The target is a LysR family transcriptional regulator from Bacteroidota, or possibly one domain of it.

Target sequence: MSVKNRLWLTAGHYTFLGKGRVALLKAIEKHGSISGAARSMNMSYLKAWKLVESMNDMSEVPLVIRTSGGKGGGGSVLTDHGKKMIQLFEHLHQRCEKFLKTELKEFMGRTMN

Starting minibinder: MDLEKEIKEAFKNKSPSEQVEIISKYLDERDNDEEAEKLLKIASAIARSKNGDEEVDFVFNLFIEEE

Co-folded model of the target and the binder:
């Protein structure tokens, strides 16, 4: 027997972070660009860009910024804040999963003869 | 070479939804966030000039809520 759950963090009626948005942030960190991240996830650039814009607008400090000049010239990186938000989201999700697993185990223990 | 002129021509006789689809197609052909962001901002400005901000905001918001 196992249990699964899903988690979203919201600001009012808007999703700030969820599994999909965190996956996008991780892909940006891995690929060094929104373009590369979007391709890796089979997601349109427009959607990826709007998701990043939405997350940045809901945060006092941006999660994703464009890399300043250099060869190639068109990358993006996570800020320290963006990296911290991923870690906090995943930690919160893991704590929720641990709680649910513990409750399920106790429930199954009660159902025995 | 005039990106703005090319976009205006591509948007001729297109609905706001069709214009956003065209923007999305152009963006997916880019490998460079700087070029993609520039294209998006120029194309969005043209779409807003033709259709008004509310209509364009509505169409763009569909991309955030679903997919």
């Amino acid at each position: 027997m196992s249990v699964k759950n899903r988690l979203w963090l919201t600001a009012g009626h808007y999703t700030f972070l969820g599994k999909g948005r965190v996956a996008l942030l991780k892909a940006i960190e891995k690929h060094g660009s929104i373009s590369g991240a979007a391709r890796s996830m089979n997601m349109s650039y427009l959607k990826a860009w709007k998701l990043v814009e939405s997350m940045n607008d809901m945060s006092e400090v941006p999660l994703v910024i464009r890399t300043s000049g250099g060869k190639g010239g068109g990358g993006s990186v996570l800020t320290d804040h963006g990296k911290k938000m991923i870690q906090l989201f995943e930690h919160l999700h893991q704590r929720c999963e641990k709680f649910l697993k513990t409750e399920l185990k106790e429930f199954m223990g009660r159902t025995m003869n | 070479m005039d990106l703005e002129k090319e976009i205006k021509e591509a948007f001729k006789n297109k609905s706001p939804s069709e214009q956003v689809e065209i923007i999305s197609k152009y963006l997916d052909e880019r490998d460079n966030d700087e070029e993609a962001e520039k294209l998006l901002k120029i194309a969005s400005a043209i779409a807003r000039s033709k259709n008004g901000d509310e209509e364009v905001d509505f169409v763009f918001n569909l991309f955030i809520e679903e997919e």

All structures here are computed, and every effect on binding is a prediction drawn from them rather than a measurement.

Round 1 makes D28N, I64V and E67Q. Binder Asp28, in helix 2, lies against target Ser44 and hydrogen bonds to Arg39 and Tyr45. Ile64 in helix 4 touches target Lys50, and Glu67 has no steady partner. The set is predicted to be helpful and becomes the parent sequence. Asn28 keeps the hydrogen bonds, while Val64 and Gln67 both gain contact with target Lys47, though binder Ser24 leaves target Leu46. Engaging Lys47 may explain the gain, but no single mutation can be credited.

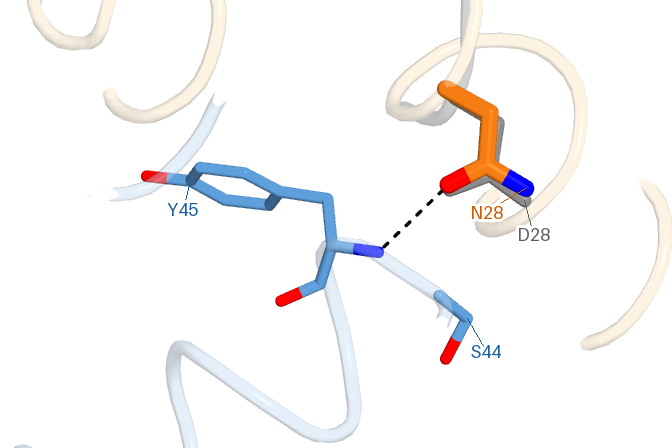
D28N beside target Ser44 and Tyr45, with the old side chain gray, the new one orange and target residues blue. Dashes in these pictures mark polar contacts in a single prediction; only those that persist from model to model count as bonds in the text.

Round 2 tries R30Q and F58A. Binder Arg30, in the loop after helix 2, bonds through its backbone to target Ser35 and Arg39, while Phe58 makes no steady target contact. The pair is predicted to be harmless, with no gain, so the parent stays. Gln30 keeps the same bonds, as expected when the main chain makes them, and Ala58 has no partner either.

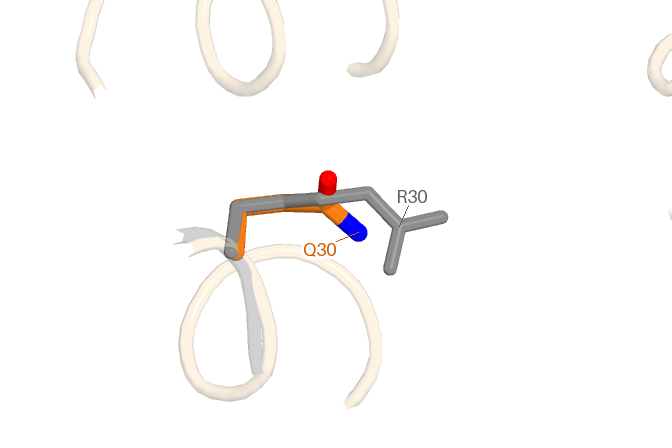
R30Q, with no target residue near enough to draw.

Round 3 combines N32H and E37Q. The binder's loop residue Asn32 touches target Gly73, and Glu37 in helix 3 forms a salt bridge with target Arg66. The variant scores far below the parent. It has no reliable docked position, so new contacts cannot be read. Glutamine lacks the charge for the salt bridge, a plausible cause, although histidine could also fit poorly against the target's glycine-rich loop.

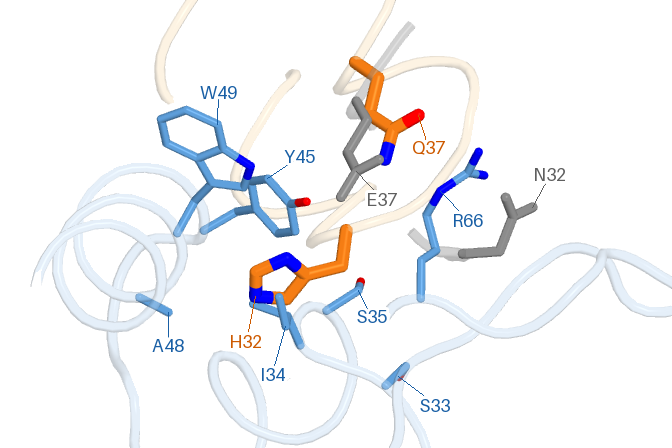
E37Q and N32H overlaid on the parent's pose, with target residues including Ser35, Tyr45, Trp49 and Arg66.

Round 4 brings L27I, D31E and L40M. Binder Leu27 rests on target Tyr45 and Leu46, Asp31 grazes Ser35 and Arg39, and Leu40 sits against Trp49. Together the mutations are predicted to be very damaging. Met40 adds contact with target Leu46, but Ile27 loses it and Glu31 only brushes Ser35. Binder Asn28 also loses its hydrogen bonds, and Arg30 its bond to target Ser35. This suggests that helix 2 has shifted, at a cost the methionine cannot repay.

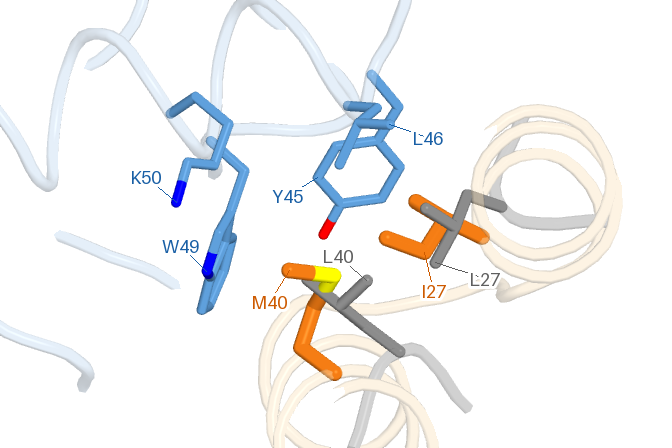
L40M and L27I near target Tyr45, Leu46, Trp49 and Lys50.

Round 5 makes L27V, E37R and L40A. These binder leucines cover target Tyr45, Leu46 and Trp49, and Glu37 pairs with target Arg66. The combination is predicted to be strongly harmful, and the model cannot place the binder with confidence. Arg37 would set a positive charge against Arg66 while the smaller side chains would cover less hydrophobic surface, and either could contribute.

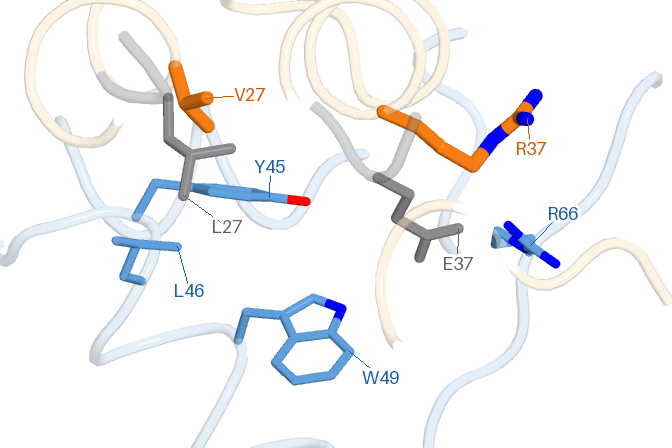
E37R and L27V with target Tyr45, Leu46, Trp49 and Arg66.

Round 6 pairs L27A with E34K. Binder Leu27 touches target Tyr45 and Leu46, and Glu34 lies against target Arg66. The pair is predicted to be tolerated, scoring level with the parent, which is retained. Ala27 still reaches Tyr45, and Lys34 just skims target Arg66 and Gly74. Binder Asp31 picks up target Lys71, while Arg30 loses its bond to Ser35. Apparently neither a large residue at 27 nor an acid at 34 is essential.

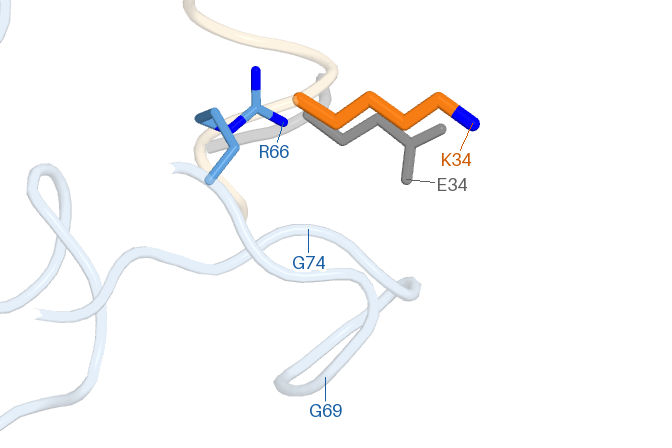
E34K beside target Arg66, Gly69 and Gly74.

Round 7 revisits R30Q, now with F60I. Binder Arg30 holds target Ser35 and Arg39 through its backbone, and Phe60 in helix 4 leans on target Leu46. This variant scores above the parent and replaces it. Gln30 preserves the backbone bonds, Ile60 contacts target Lys50 instead of Leu46, and binder Gln67 gains a hydrogen bond to target Ser44. Since R30Q brought no gain alongside F58A, F60I is the likelier contributor, perhaps by letting helix 4 settle differently.

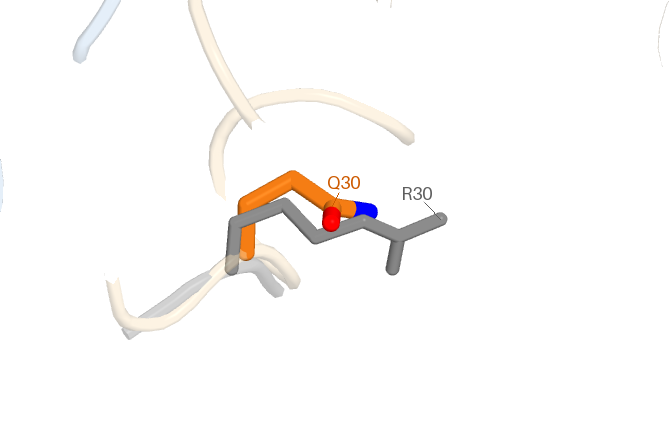
R30Q, shown without target residues because none lies close enough.

Round 8 introduces N32F and Q67Y. Binder Asn32 touches target Gly73, while the terminal Gln67 hydrogen bonds to target Ser44 and Lys47 and rests against the lysine. The predicted effect is very harmful. No dependable complex emerges, possibly because an aromatic ring is too bulky for one or both of these sites.

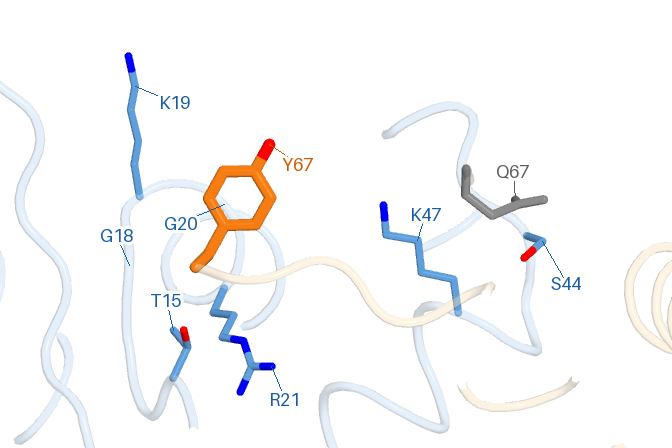
Q67Y superimposed on the parent's pose, with target residues including Lys19, Arg21, Ser44 and Lys47.

Round 9 tests E29T, E34M and E37D. Binder Glu29 grazes target Arg39, Glu34 brushes Arg66 and the glycine-rich loop, and Glu37 makes the salt bridge to Arg66. The variant scores below the parent. Asp37 keeps the bridge and adds a hydrogen bond to target Tyr45, Met34 meets target Gly74, and Thr29 has no steady partner. Binder Asp31 and Asp33 gain bonds to target Ser35 as Gln30 loses its own. The shorter acid may pull the binder out of its best position, but the contacts do not clearly explain the decline.

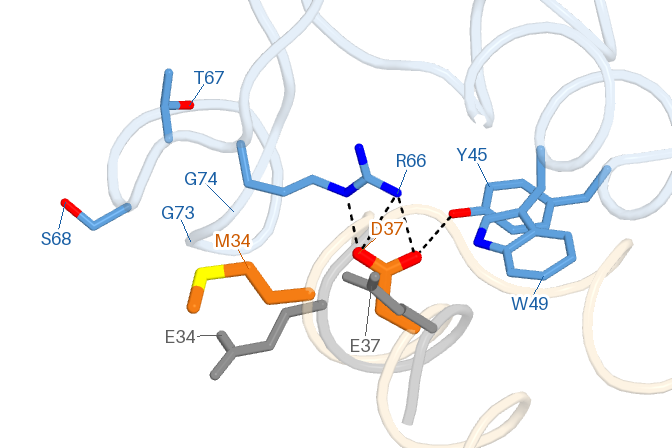
E37D and E34M with target residues including Tyr45, Trp49, Arg66 and Gly74.

Round 10 makes L27F and V64I. Binder Leu27 contacts target Tyr45 and Leu46, and Val64 contacts target Lys47 and Lys50. The pair is predicted to be severely damaging, leaving the binder's placement uncertain. The starting design docked with isoleucine at 64, so crowding by Phe27 is the stronger suspicion, though it is not tested alone.

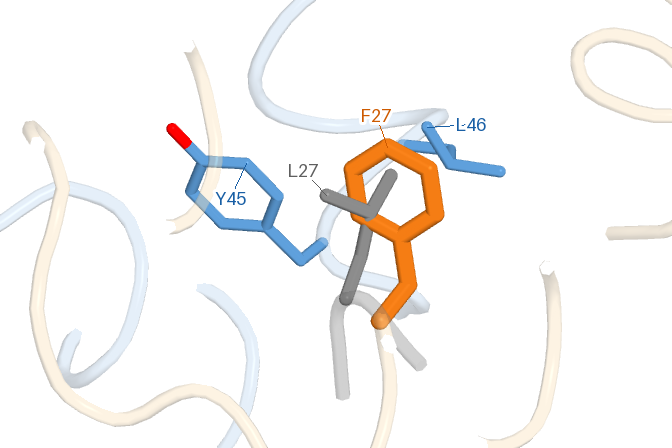
L27F next to target Tyr45 and Leu46.

Round 11 combines V20A, D33N and V64I. Binder Val20 barely reaches target Leu46, and Val64 lies on target Lys47 and Lys50. Asp33, at the start of helix 3, hydrogen bonds to target Ser76 and the backbone of Ile34, Ser35 and Gly74. The result scores far below the parent, without a trustworthy pose. Backbone NH groups at the start of a target helix suit a negative carboxylate, so neutral asparagine may be a poor substitute despite its similar shape. The other mutations may share the blame.

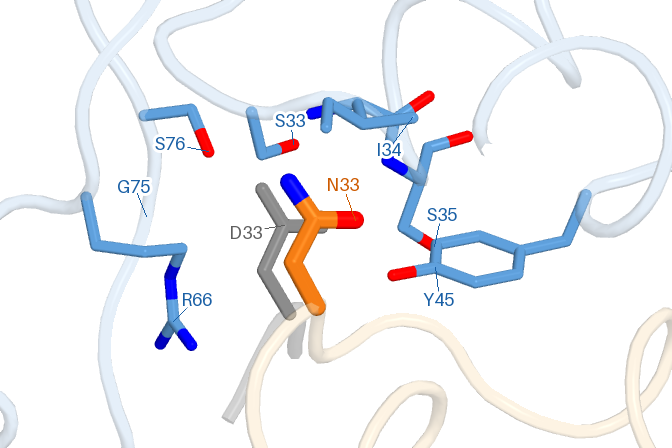
D33N laid onto the parent's pose, with target residues including Ile34, Ser35, Arg66 and Ser76.

Round 12 tries N28F and L40F. Binder Asn28 bonds to target Arg39 and the backbone of Tyr45, and Leu40 touches target Leu46 and Trp49. These mutations are predicted to be highly harmful. Phe40 keeps the same partners, while Phe28 retains the main-chain bond to Arg39 but cannot make the side-chain bond to Tyr45. Binder Asp33 gains a bond to target Ser35 and Gln30 loses one. The missing Tyr45 bond is a likely cost, and ring bulk may add to it.

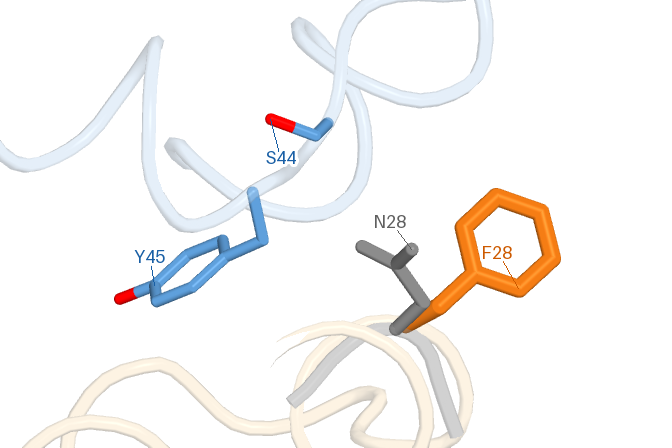
N28F beside target Ser44 and Tyr45.

Round 13 makes I23L and Y26M in binder helix 2 and A43G in helix 3. None of the old residues has a steady target contact. The set is predicted to be advantageous and is carried forward as the parent. The new residues do not engage the target either, but binder Ile60 now reaches target Leu46. Repacking between the binder's helices may be responsible, although the contacts say little about how.

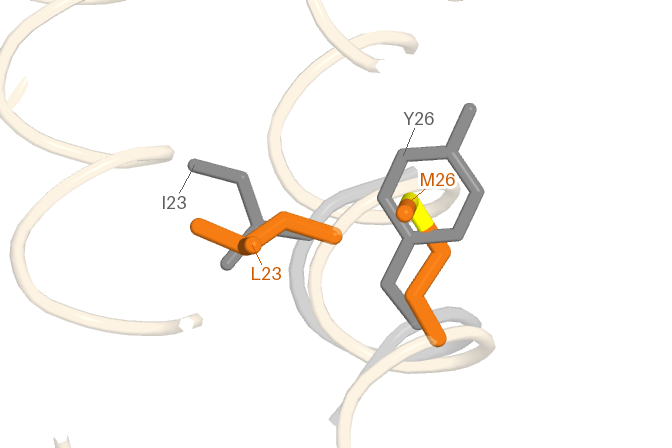
I23L and Y26M, with no target residue within drawing range.

Round 14 changes adjacent binder residues with N32V, D33E and E34D. Asn32 touches target Gly72 and Gly73, Asp33 bonds to Ile34, Ser35 and Ser76, and Glu34 touches Gly73. The variant falls far below the parent in the prediction and has no well-defined pose. Glu33 keeps the charge but may be too long for the same hydrogen bonds, and branched Val32 could distort the loop.

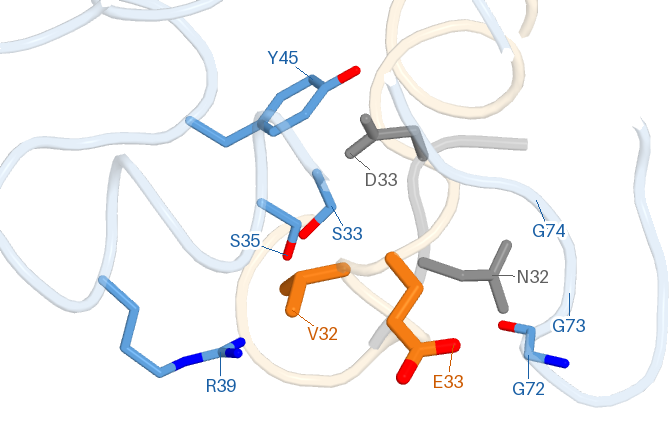
D33E and N32V overlaid on the parent's pose, with target residues including Ser33, Ser35, Gly72 and Gly73.

Round 15 pairs A47L with N61Q. Binder Ala47 has no steady target partner, and Asn61 only grazes target Lys50. The pair is predicted to be harmless but no improvement, and the parent stands. Neither new residue holds the target, which probably explains the indifference, and binder Ile60 loses its contact with target Leu46 at no evident cost.

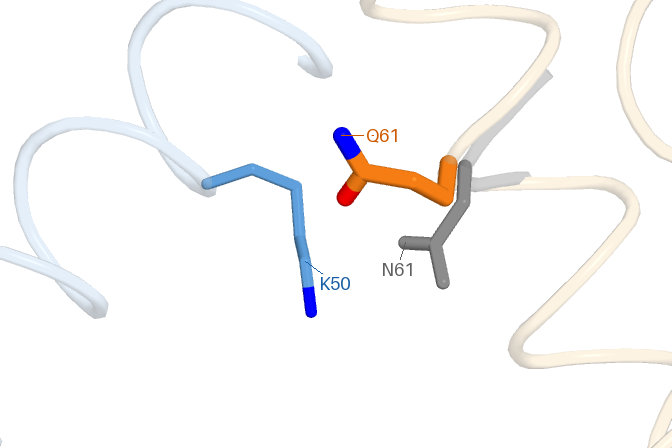
N61Q near target Lys50.

Round 16 makes L27R, Q30S and D33Y. Binder Leu27 rests on target Tyr45, Gln30 bonds through its backbone to Ser35 and Arg39, and Asp33 bonds to Ile34, Ser35 and Ser76. The set is predicted to be very damaging, and no convincing docking remains. Tyrosine probably cannot fit the small polar site of Asp33, and Arg27 brings charge to a hydrophobic patch, but their effects cannot be separated.

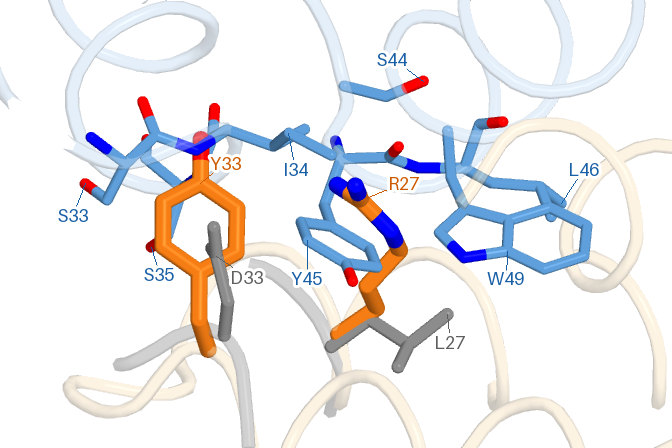
D33Y and L27R placed on the parent's pose, with target residues including Ile34, Ser35, Tyr45 and Leu46.

The best design comes from round 13 and carries I23L, Y26M, D28N, R30Q, A43G, F60I, I64V and E67Q. It scores far above the starting design, with a confidently predicted interface.

Final sequence: MDLEKEIKEAFKNKSPSEQVEILSKMLNEQDNDEEAEKLLKIGSAIARSKNGDEEVDFVINLFVEEQ

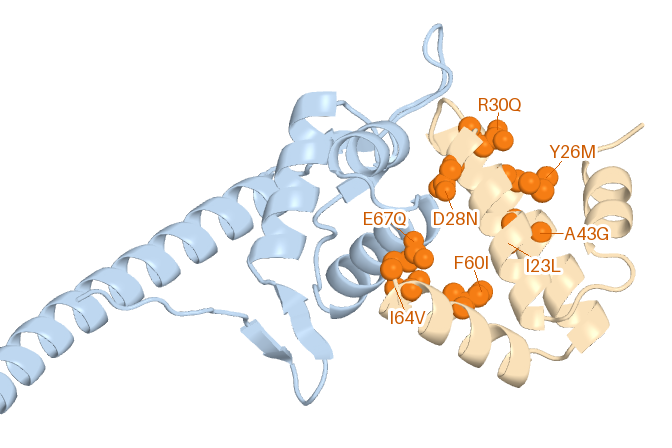
The final complex, with the target pale blue, the binder pale orange and side chains that differ from the start as orange spheres.

Against this target, the predictions favor a pair of acidic anchors on the binder: aspartate at 33 for target Ile34, Ser35 and Ser76, and glutamate at 37 for target Arg66. Every variant that alters either scores lower, though always with other mutations present. The same caveat applies to keeping Asn32 against the target's glycine-rich loop. Binder position 28 suits a small polar side chain that can bond to the backbone of target Tyr45, while position 30 works through its main chain and accepts arginine or glutamine.

The target's Tyr45, Leu46 and Trp49 favor modest hydrophobic cover, supplied by binder Leu27, Ala36 and Leu40, with Phe63 also on Leu46. Alanine appears acceptable at 27. Along target Lys47 and Lys50, the preferred arrangement is binder Ile60, Val64 and a neutral, polar Gln67. The predictions argue against removing or resizing the acidic anchors, and against new aromatic rings at binder positions 27, 28, 32, 33, 40 and 67. The binder's own helix packing is worth exploring, since mutations without direct target contact can also improve predicted binding.